# Side-chain changes in a nanobody modelled against a Microviridae nonstructural protein

The target was a nonstructural protein from Microviridae sp., possibly a single domain of it.

Target sequence: MGVHAPSSSIKGHNMTNQMYSIYDEIIQTYNLPFTAINDADAMRMFYNASLNEDTTLHKSPTDFTLYYVAEYNSDTGSYNNITPPKQIIKLTSLNQQNQINE

Starting nanobody, numbered sequentially along the chain: QVQLQESGGGLVQAGGSLRLSCAVSGSTVSDYDVGWYRQAPGKQREFVASIISDGLILYRDSVKGRFTISRDNAKNTVYLQMNSLKPEDTAVYYCNAVLWEDPELKLYTNYWGQGTQVTVSS

Modelled complex:
């Protein structure tokens, strides 16, 4: 469950965290998952990781897709799977979006 | 106190356009990651578009090329220009602003607007 739509002043310090994974299309494997507070945060992390020239994300961007794989429940300390994993964005699509940064 | 005021929603025919505004008061818009989320009845809220404080722009794939997010620092406002609207774009659109207090520890302050209804008739 994502962040609910509250009134205009509610702070989000106690939100349910979401778990994402970068899927490698070539070896057909999900990488170790990571948490983010929402899709925008996960996409930012994915994009920033791809700027590292020493990674396969940078060298072979067509091979990678970001997925939403689980939701963390702060009441229980457990994750609930998203079945099937939800495709968020292909790395190439994300790279195309960021041609102007002003 | 930081507040977000959405405006610009309404009823529009498929193929039409709307421009949503998220006016920020009580703080400087460029310090925040500001974006739009939408929620249709019976569905979970989903990401639409965001402009990160450093200028990085992010879109959901299904709106890329049809929607444009922008930030006007002089008016302290973020806009979502929505073109070529489709019935599946029908939802309540919420503005979200995130200020990172400690990104390494995932500590942040998060603000939401009240939402503005967008209805696209077929």
């Amino acid at each position: 469950m994502g962040v609910h739509a509250p009134s205009s002043s509610i702070k989000g310090h106690n939100m349910t965290n979401q778990m994402y994974s970068i899927y490698d299309e070539i070896i057909q494997t999900y990488n170790l998952p990571f948490t983010a507070i929402n899709d925008a945060d996960a996409m930012r992390m994915f994009y920033n990781a791809s700027l590292n020239e020493d990674t396969t994300l940078h060298k072979s961007p067509t091979d990678f897709t970001l997925y939403y794989v689980a939701e963390y429940n702060s009441d229980t300390g457990s994750y609930n799977n998203i079945t099937p994993p939800k495709q968020i964005i292909k790395l190439t699509s994300l790279n195309q979006q960021n041609q102007i940064n002003e | 106190q930081v507040q977000l005021q959405e405006s610009g929603g309404g009823l529009v025919q498929a193929g039409g356009s709307l421009r949503l505004s998220c006016a920020v008061s009580g703080s400087t818009v460029s310090d925040y990651d500001v974006g739009w989320y939408r929620q249709a009845p019976g569905k979970q809220r989903e990401f639409v578009a965001s402009i990160i404080s450093d200028g990085l722009i992010l879109y959901r794939d299904s709106v890329k090329g049809r929607f444009t997010i922008s930030r006007d620092n002089a008016k302290n406002t973020v806009y979502l220009q929505m073109n070529s609207l489709k019935p599946e774009d029908t939802a309540v659109y919420y503005c979200n602003a995130v200020l990172w207090e400690d990104p390494e520890l995932k500590l942040y302050t998060n603000y939401w607007g009240q939402g503005t209804q967008v209805t696209v008739s077929s």

All structures and effects described here were computed rather than measured, and each outcome rests on how a predicted interface scored.

## Positions in the three CDRs

Round 1 changed Y to F at position 111 in CDR3, which was predicted to be harmless but brought no gain. The binder's Y111 had only grazed target S8 and K11, and F111 made similarly faint contact with target I10. The tyrosine hydroxyl therefore seemed to contribute little. The starting design remained the running best.

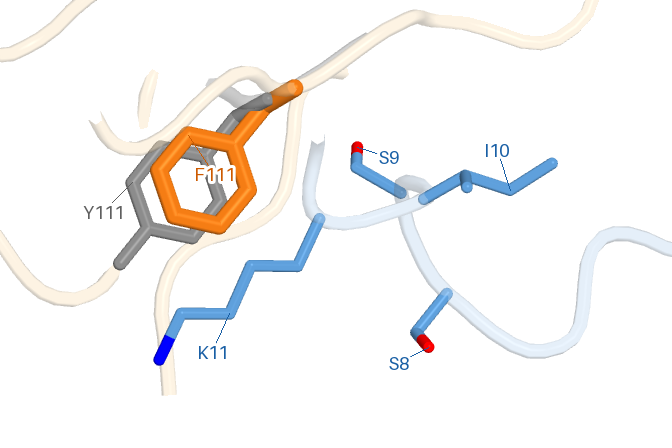
Y to F at position 111 near target S8, S9, I10 and K11, with the old side chain in gray, the new one in orange and the target's residues in blue. In every panel, a dashed line is a polar contact in that particular model; a bond that most other predictions lack is treated as absent in the text.

Round 2 combined Y to D at position 59 in CDR2 with E to T at position 101 in CDR3. Predicted affinity fell, and the pair was dropped. The binder's Y59 had rested against target Q97 and formed a backbone hydrogen bond with it, while E101 had no consistent partner. The variant could not be placed reliably on the target, so neither its contacts nor the share of each change could be established.

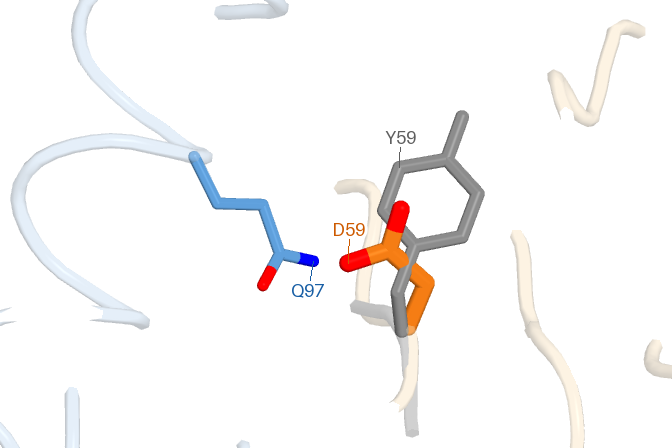
Y to D at position 59, shown with target Q97.

In round 3, D to H at position 33 in CDR1 was computed to be unfavorable and was not kept. The binder's D33 had lain at the limit of contact with target R44, and the histidine variant gave no dependable binding geometry. A carboxylate can attract an arginine even without close contact, so the loss of that negative charge was a possible cause.

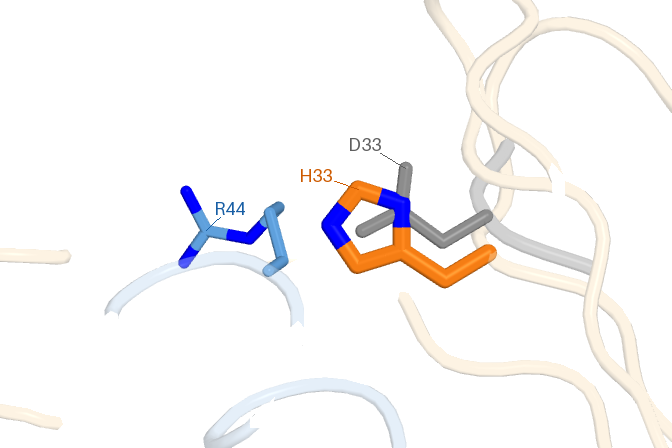
D to H at position 33, shown with target R44.

## The target helix around D41 and R44

Round 4 introduced I to F at position 52 in CDR2 and K to R at position 106 in CDR3. Together they were expected to enhance affinity, and the variant became the running best. Whereas the binder's I52 had scarcely reached target R44, F52 lay against both A40 and R44. An aromatic ring offers a broad surface to an alanine methyl group and to the long side chain of arginine, which may have suited this face of the helix.

The binder's R106 kept the salt bridge that K106 had made with target D41, and the close approach of like charges to target R44 disappeared. The nanobody also shifted on the target, with its L56 leaving target N98 and its L58 leaving target A40. Either change, or both, could have produced the gain.

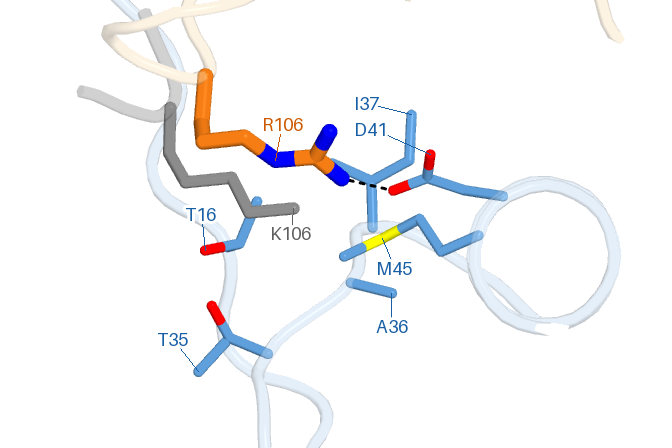
K to R at position 106, shown with target T16, I37, D41 and neighboring residues.

Round 5 paired L to E at position 56 in CDR2 with T to M at position 109 in CDR3. The result was far inferior by the score and was discarded. The binder's L56 had been seated against target R44 and Y47, while T109 had no stable contact in the running best. The new complex was too uncertain to interpret. Putting a charge in place of a nonpolar contact beside target Y47 may have been costly, but an effect of M109 could not be excluded.

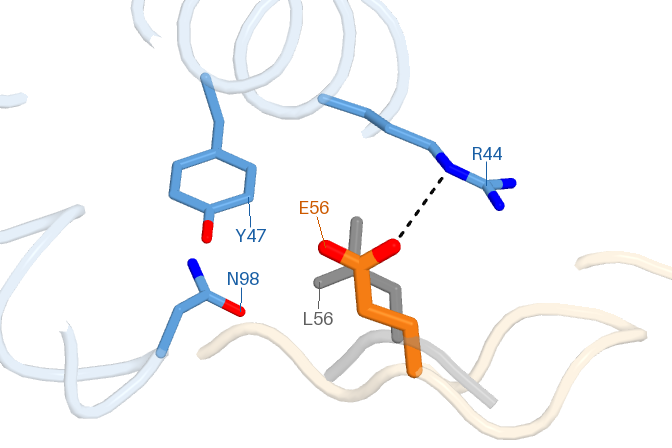
L to E at position 56, shown with target R44, Y47 and N98.

Round 6 changed L to F at position 56 alone, and predicted affinity rose. The binder's F56 retained the contacts of leucine with target R44 and Y47 and also reached target N98. The larger nonpolar side chain probably covered this patch more fully. The gain came despite the loss of a hydrogen bond between framework Y37 of the binder and target N38, and F56 was carried forward.

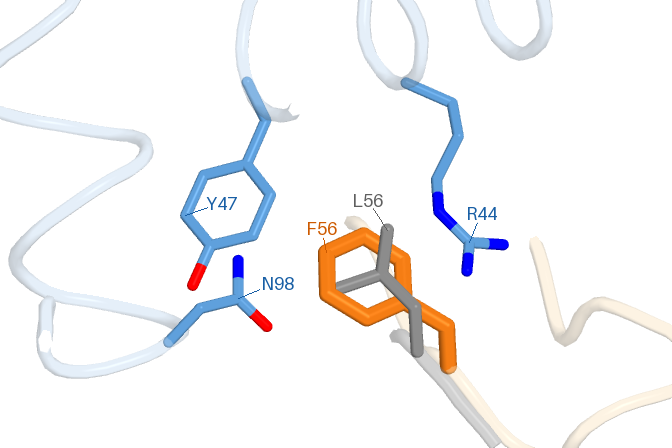
L to F at position 56, shown with target R44, Y47 and N98.

## The surface from target I37 to R44

Round 7 made two changes in CDR3, Y to L at position 108 and Y to V at position 111. The combination was predicted to be harmful and was set aside. The binder's L108 touched target I37 as the tyrosine had, and V111 settled against target S9 where Y111 had only brushed S8. Elsewhere, the binder's Y37 regained its hydrogen bond to target N38, but its Y59 stopped resting on target Q97 and its V98 left target I37. These losses may have mattered, although they could not be traced to either change.

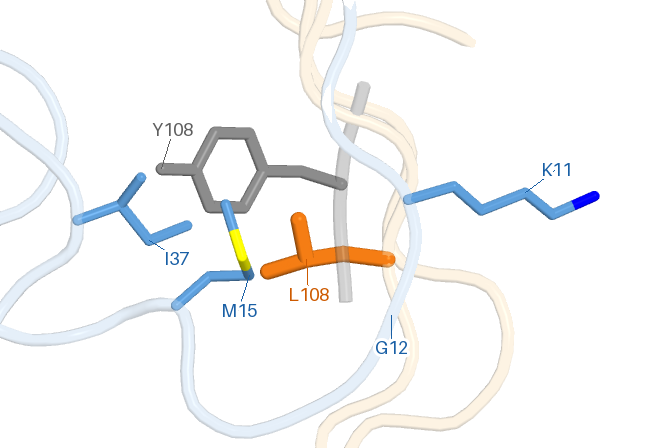
Y to L at position 108, shown with target K11, G12, M15 and I37.

In round 8, F to W at position 52 and V to N at position 98 in CDR3 were together expected to reduce affinity sharply, so neither was retained. The binder's W52 kept target A40 and R44 and added D41, while N98 still met target I37. The binder's Y37 again bonded to target N38, and its Y59 lost its packing against target Q97. A polar amide at position 98 was plausibly a poor partner for isoleucine, but the larger ring at position 52 might also have been difficult to accommodate.

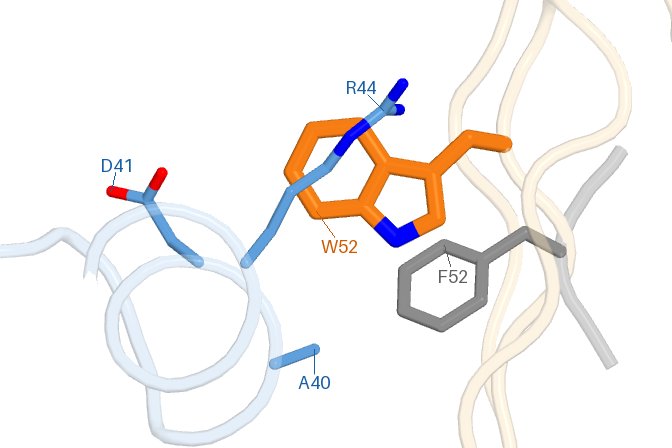
F to W at position 52, shown with target A40, D41 and R44.

Round 9 changed F to E at position 52, which was computed to be unfavorable. The binder's E52 stayed against target R44 and formed a salt bridge with it, but gave up the contact with target A40. The variant also recovered the hydrogen bond from binder Y37 to target N38 and the contact of binder L58 with target A40. Since these gains did not compensate, the site appeared to prefer aromatic packing to an additional charge pair. F52 stayed in the running best.

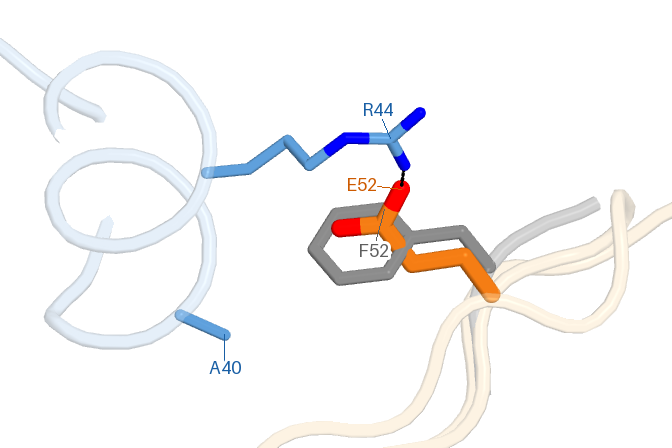
F to E at position 52, shown with target A40 and R44.

Round 10 changed Y to A at position 108. The variant was superior by the score and became the running best. The binder's Y108 had leaned on target I37, whereas A108 formed a backbone-to-backbone hydrogen bond with target N14. Binder N110 came into contact with target I37, while binder Y59 lost its packing against target Q97. Removing the bulky ring probably allowed the CDR3 main chain to approach the target loop, an opening that the leucine of round 7 may have been too large to provide.

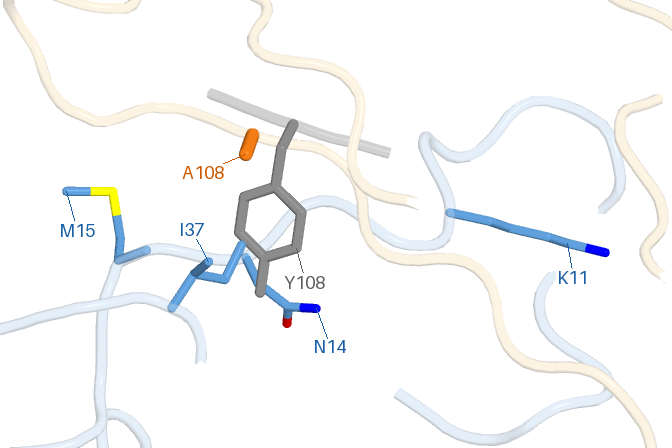
Y to A at position 108, shown with target K11, N14, M15 and I37.

## CDR2, CDR3 and the contacts around target N14 and N38

Round 11 combined L to A at position 58 in CDR2 with L to D at position 107 in CDR3. Predicted affinity declined, and both were rejected. The binder's L58 had spanned target M43 and R44, but alanine reached only M43. Binder D107 formed a hydrogen bond to target H13, where leucine had merely skimmed N14.

The binder gained packing of Y59 against target Q97 and a hydrogen bond from K64 to target Q96. However, it lost three central interactions: the hydrogen bond from Y37 to the backbone of target A40, the hydrogen bond from N96 to target N38, and the contact of N110 with target I37. That exchange may explain the decline, though the responsible change was not isolated.

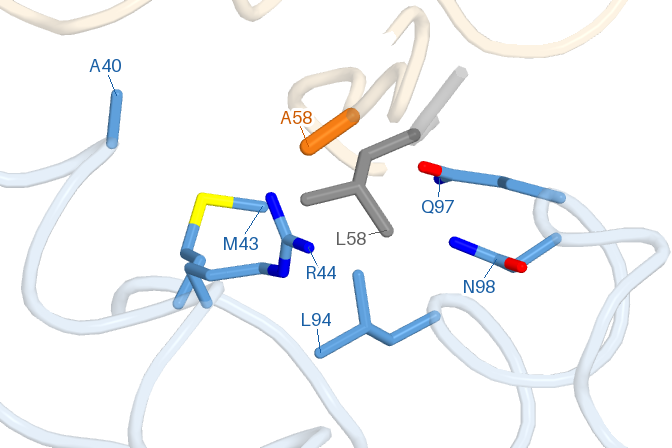
L to A at position 58, shown with target A40, M43, R44 and nearby L94, Q97 and N98.

Round 12 introduced D to G at position 54 in CDR2 and A to I at position 108, a pair predicted to be very harmful. The binder's D54 had formed a salt bridge with target R44, and glycine made no lasting contact. Binder I108 lay against target I37 and lacked the backbone hydrogen bond of A108 to target N14. Although binder D33 formed a salt bridge with target R44 and binder R106 reached target T16, the same three central interactions were lost as in round 11. Both the missing charge and the renewed bulk at position 108 were plausible causes, and the running best stood.

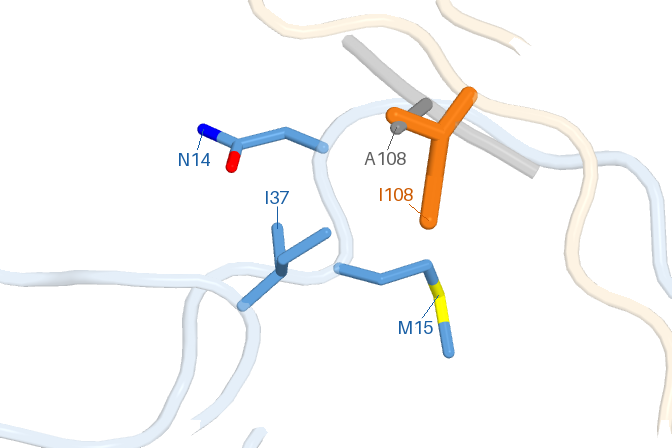
A to I at position 108, shown with target N14, M15 and I37.

Round 13 changed Y to R at position 59 and L to A at position 107, leaving predicted affinity essentially unchanged. The binder's R59 preserved the backbone hydrogen bond to target Q97, a type of contact that need not depend on the side chain. Binder A107 had no regular partner, but leucine had offered only a marginal contact with target N14. Neither original side chain seemed essential in this setting, and the changes were not adopted.

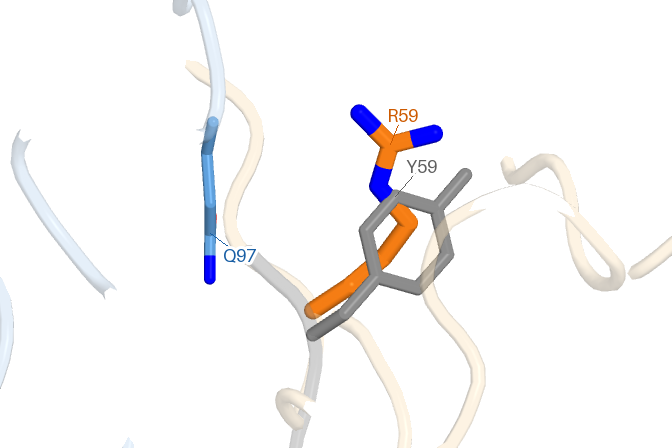
Y to R at position 59, shown with target Q97.

In round 14, V to Q at position 98 was computed to be strongly unfavorable and was discarded. The binder's Q98 still touched target I37, but the surrounding interface deteriorated. Binder Y37 lost both its packing against target N38 and its hydrogen bond to the backbone of target A40, and binder N96 lost its hydrogen bond to target N38. The longer polar side chain apparently disturbed a site suited to compact, nonpolar valine. This suggested that asparagine at position 98 had also contributed to the decline in round 8.

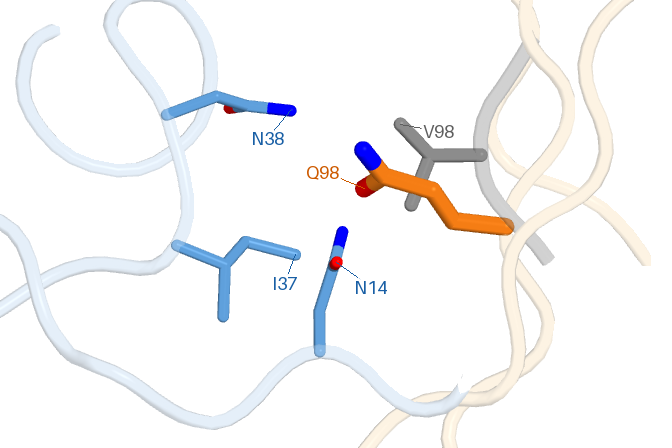
V to Q at position 98, shown with target N14, I37 and N38.

Round 15 changed F to M at position 56, which was predicted to be neutral, so F56 was retained. The binder's M56 kept the contacts with target R44 and Y47 but no longer reached target N98. Neither the ring nor that extra contact therefore appeared necessary. Methionine and phenylalanine can both extend farther than leucine, and a closer fit to target R44 and Y47 may have been what they shared.

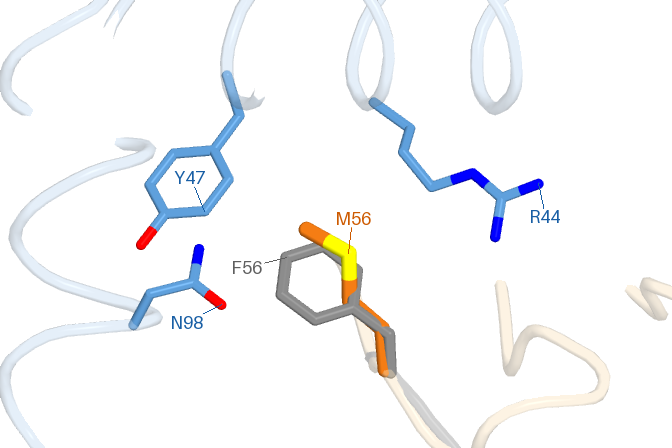
F to M at position 56, shown with target R44, Y47 and N98.

Round 16 made two changes in CDR3, L to R at position 107 and N to M at position 110. They were expected to enhance affinity and were carried forward together. The binder's R107 had no persistent target contact, in place of the faint one between leucine and target N14. Binder M110, like asparagine, formed a backbone-to-backbone hydrogen bond with target G12 and rested against target I37. The contacts did not explain the gain. Methionine may have been a better nonpolar match for isoleucine, but it was not tested alone.

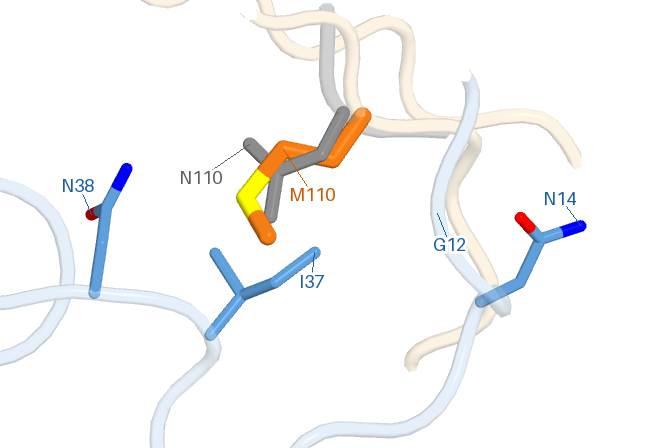
N to M at position 110, shown with target G12, N14, I37 and N38.

## The complex and the target's preferences

The variant from round 16 was the best overall. It was far superior to the starting design by the score, and its interface was predicted with confidence. It differed from the start in carrying F52, F56, R106, R107, A108 and M110.

Final nanobody sequence: QVQLQESGGGLVQAGGSLRLSCAVSGSTVSDYDVGWYRQAPGKQREFVASIFSDGFILYRDSVKGRFTISRDNAKNTVYLQMNSLKPEDTAVYYCNAVLWEDPELRRATMYWGQGTQVTVSS

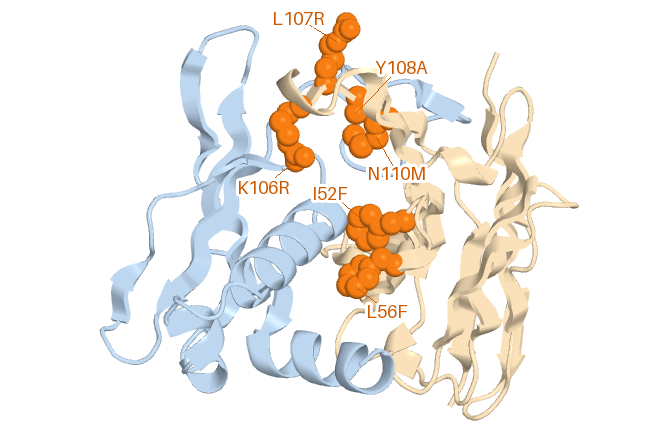
The whole final complex, with the target in pale blue, the binder in pale orange and the side chains that differ from the start as orange spheres.

Along the target helix, the predictions favored nonpolar CDR2 side chains supported by charge pairs. Binder F52 covered target A40 and R44, F or M at position 56 suited target R44 and Y47, and binder L58 and framework F47 met target M43. Binder D54 paired with target R44, and binder R106 with target D41. The acidic binder residue D33 also appeared worth keeping.

Around target I37, the favored arrangement was nonpolar, with compact V98 alongside W100 and M110 of the binder. Next to it, binder Y37 and N96 made hydrogen bonds to target N38 and the backbone of A40. A small residue at binder position 108 was preferred, probably because it let the main chain reach target N14, continuing the backbone bonds from binder M110 to target G12 and from framework W112 to target I10.

The predictions argued against a polar amide at binder position 98, glutamate at position 52 and bulk at position 108. Glutamate at position 56 and shortening of D54 or L58 were also suspect, though each was tested only in a pair. Binder positions 59, 107 and 111 tolerated some substitutions, and new contacts at the margins did not compensate when those around target I37, N38 and A40 were lost.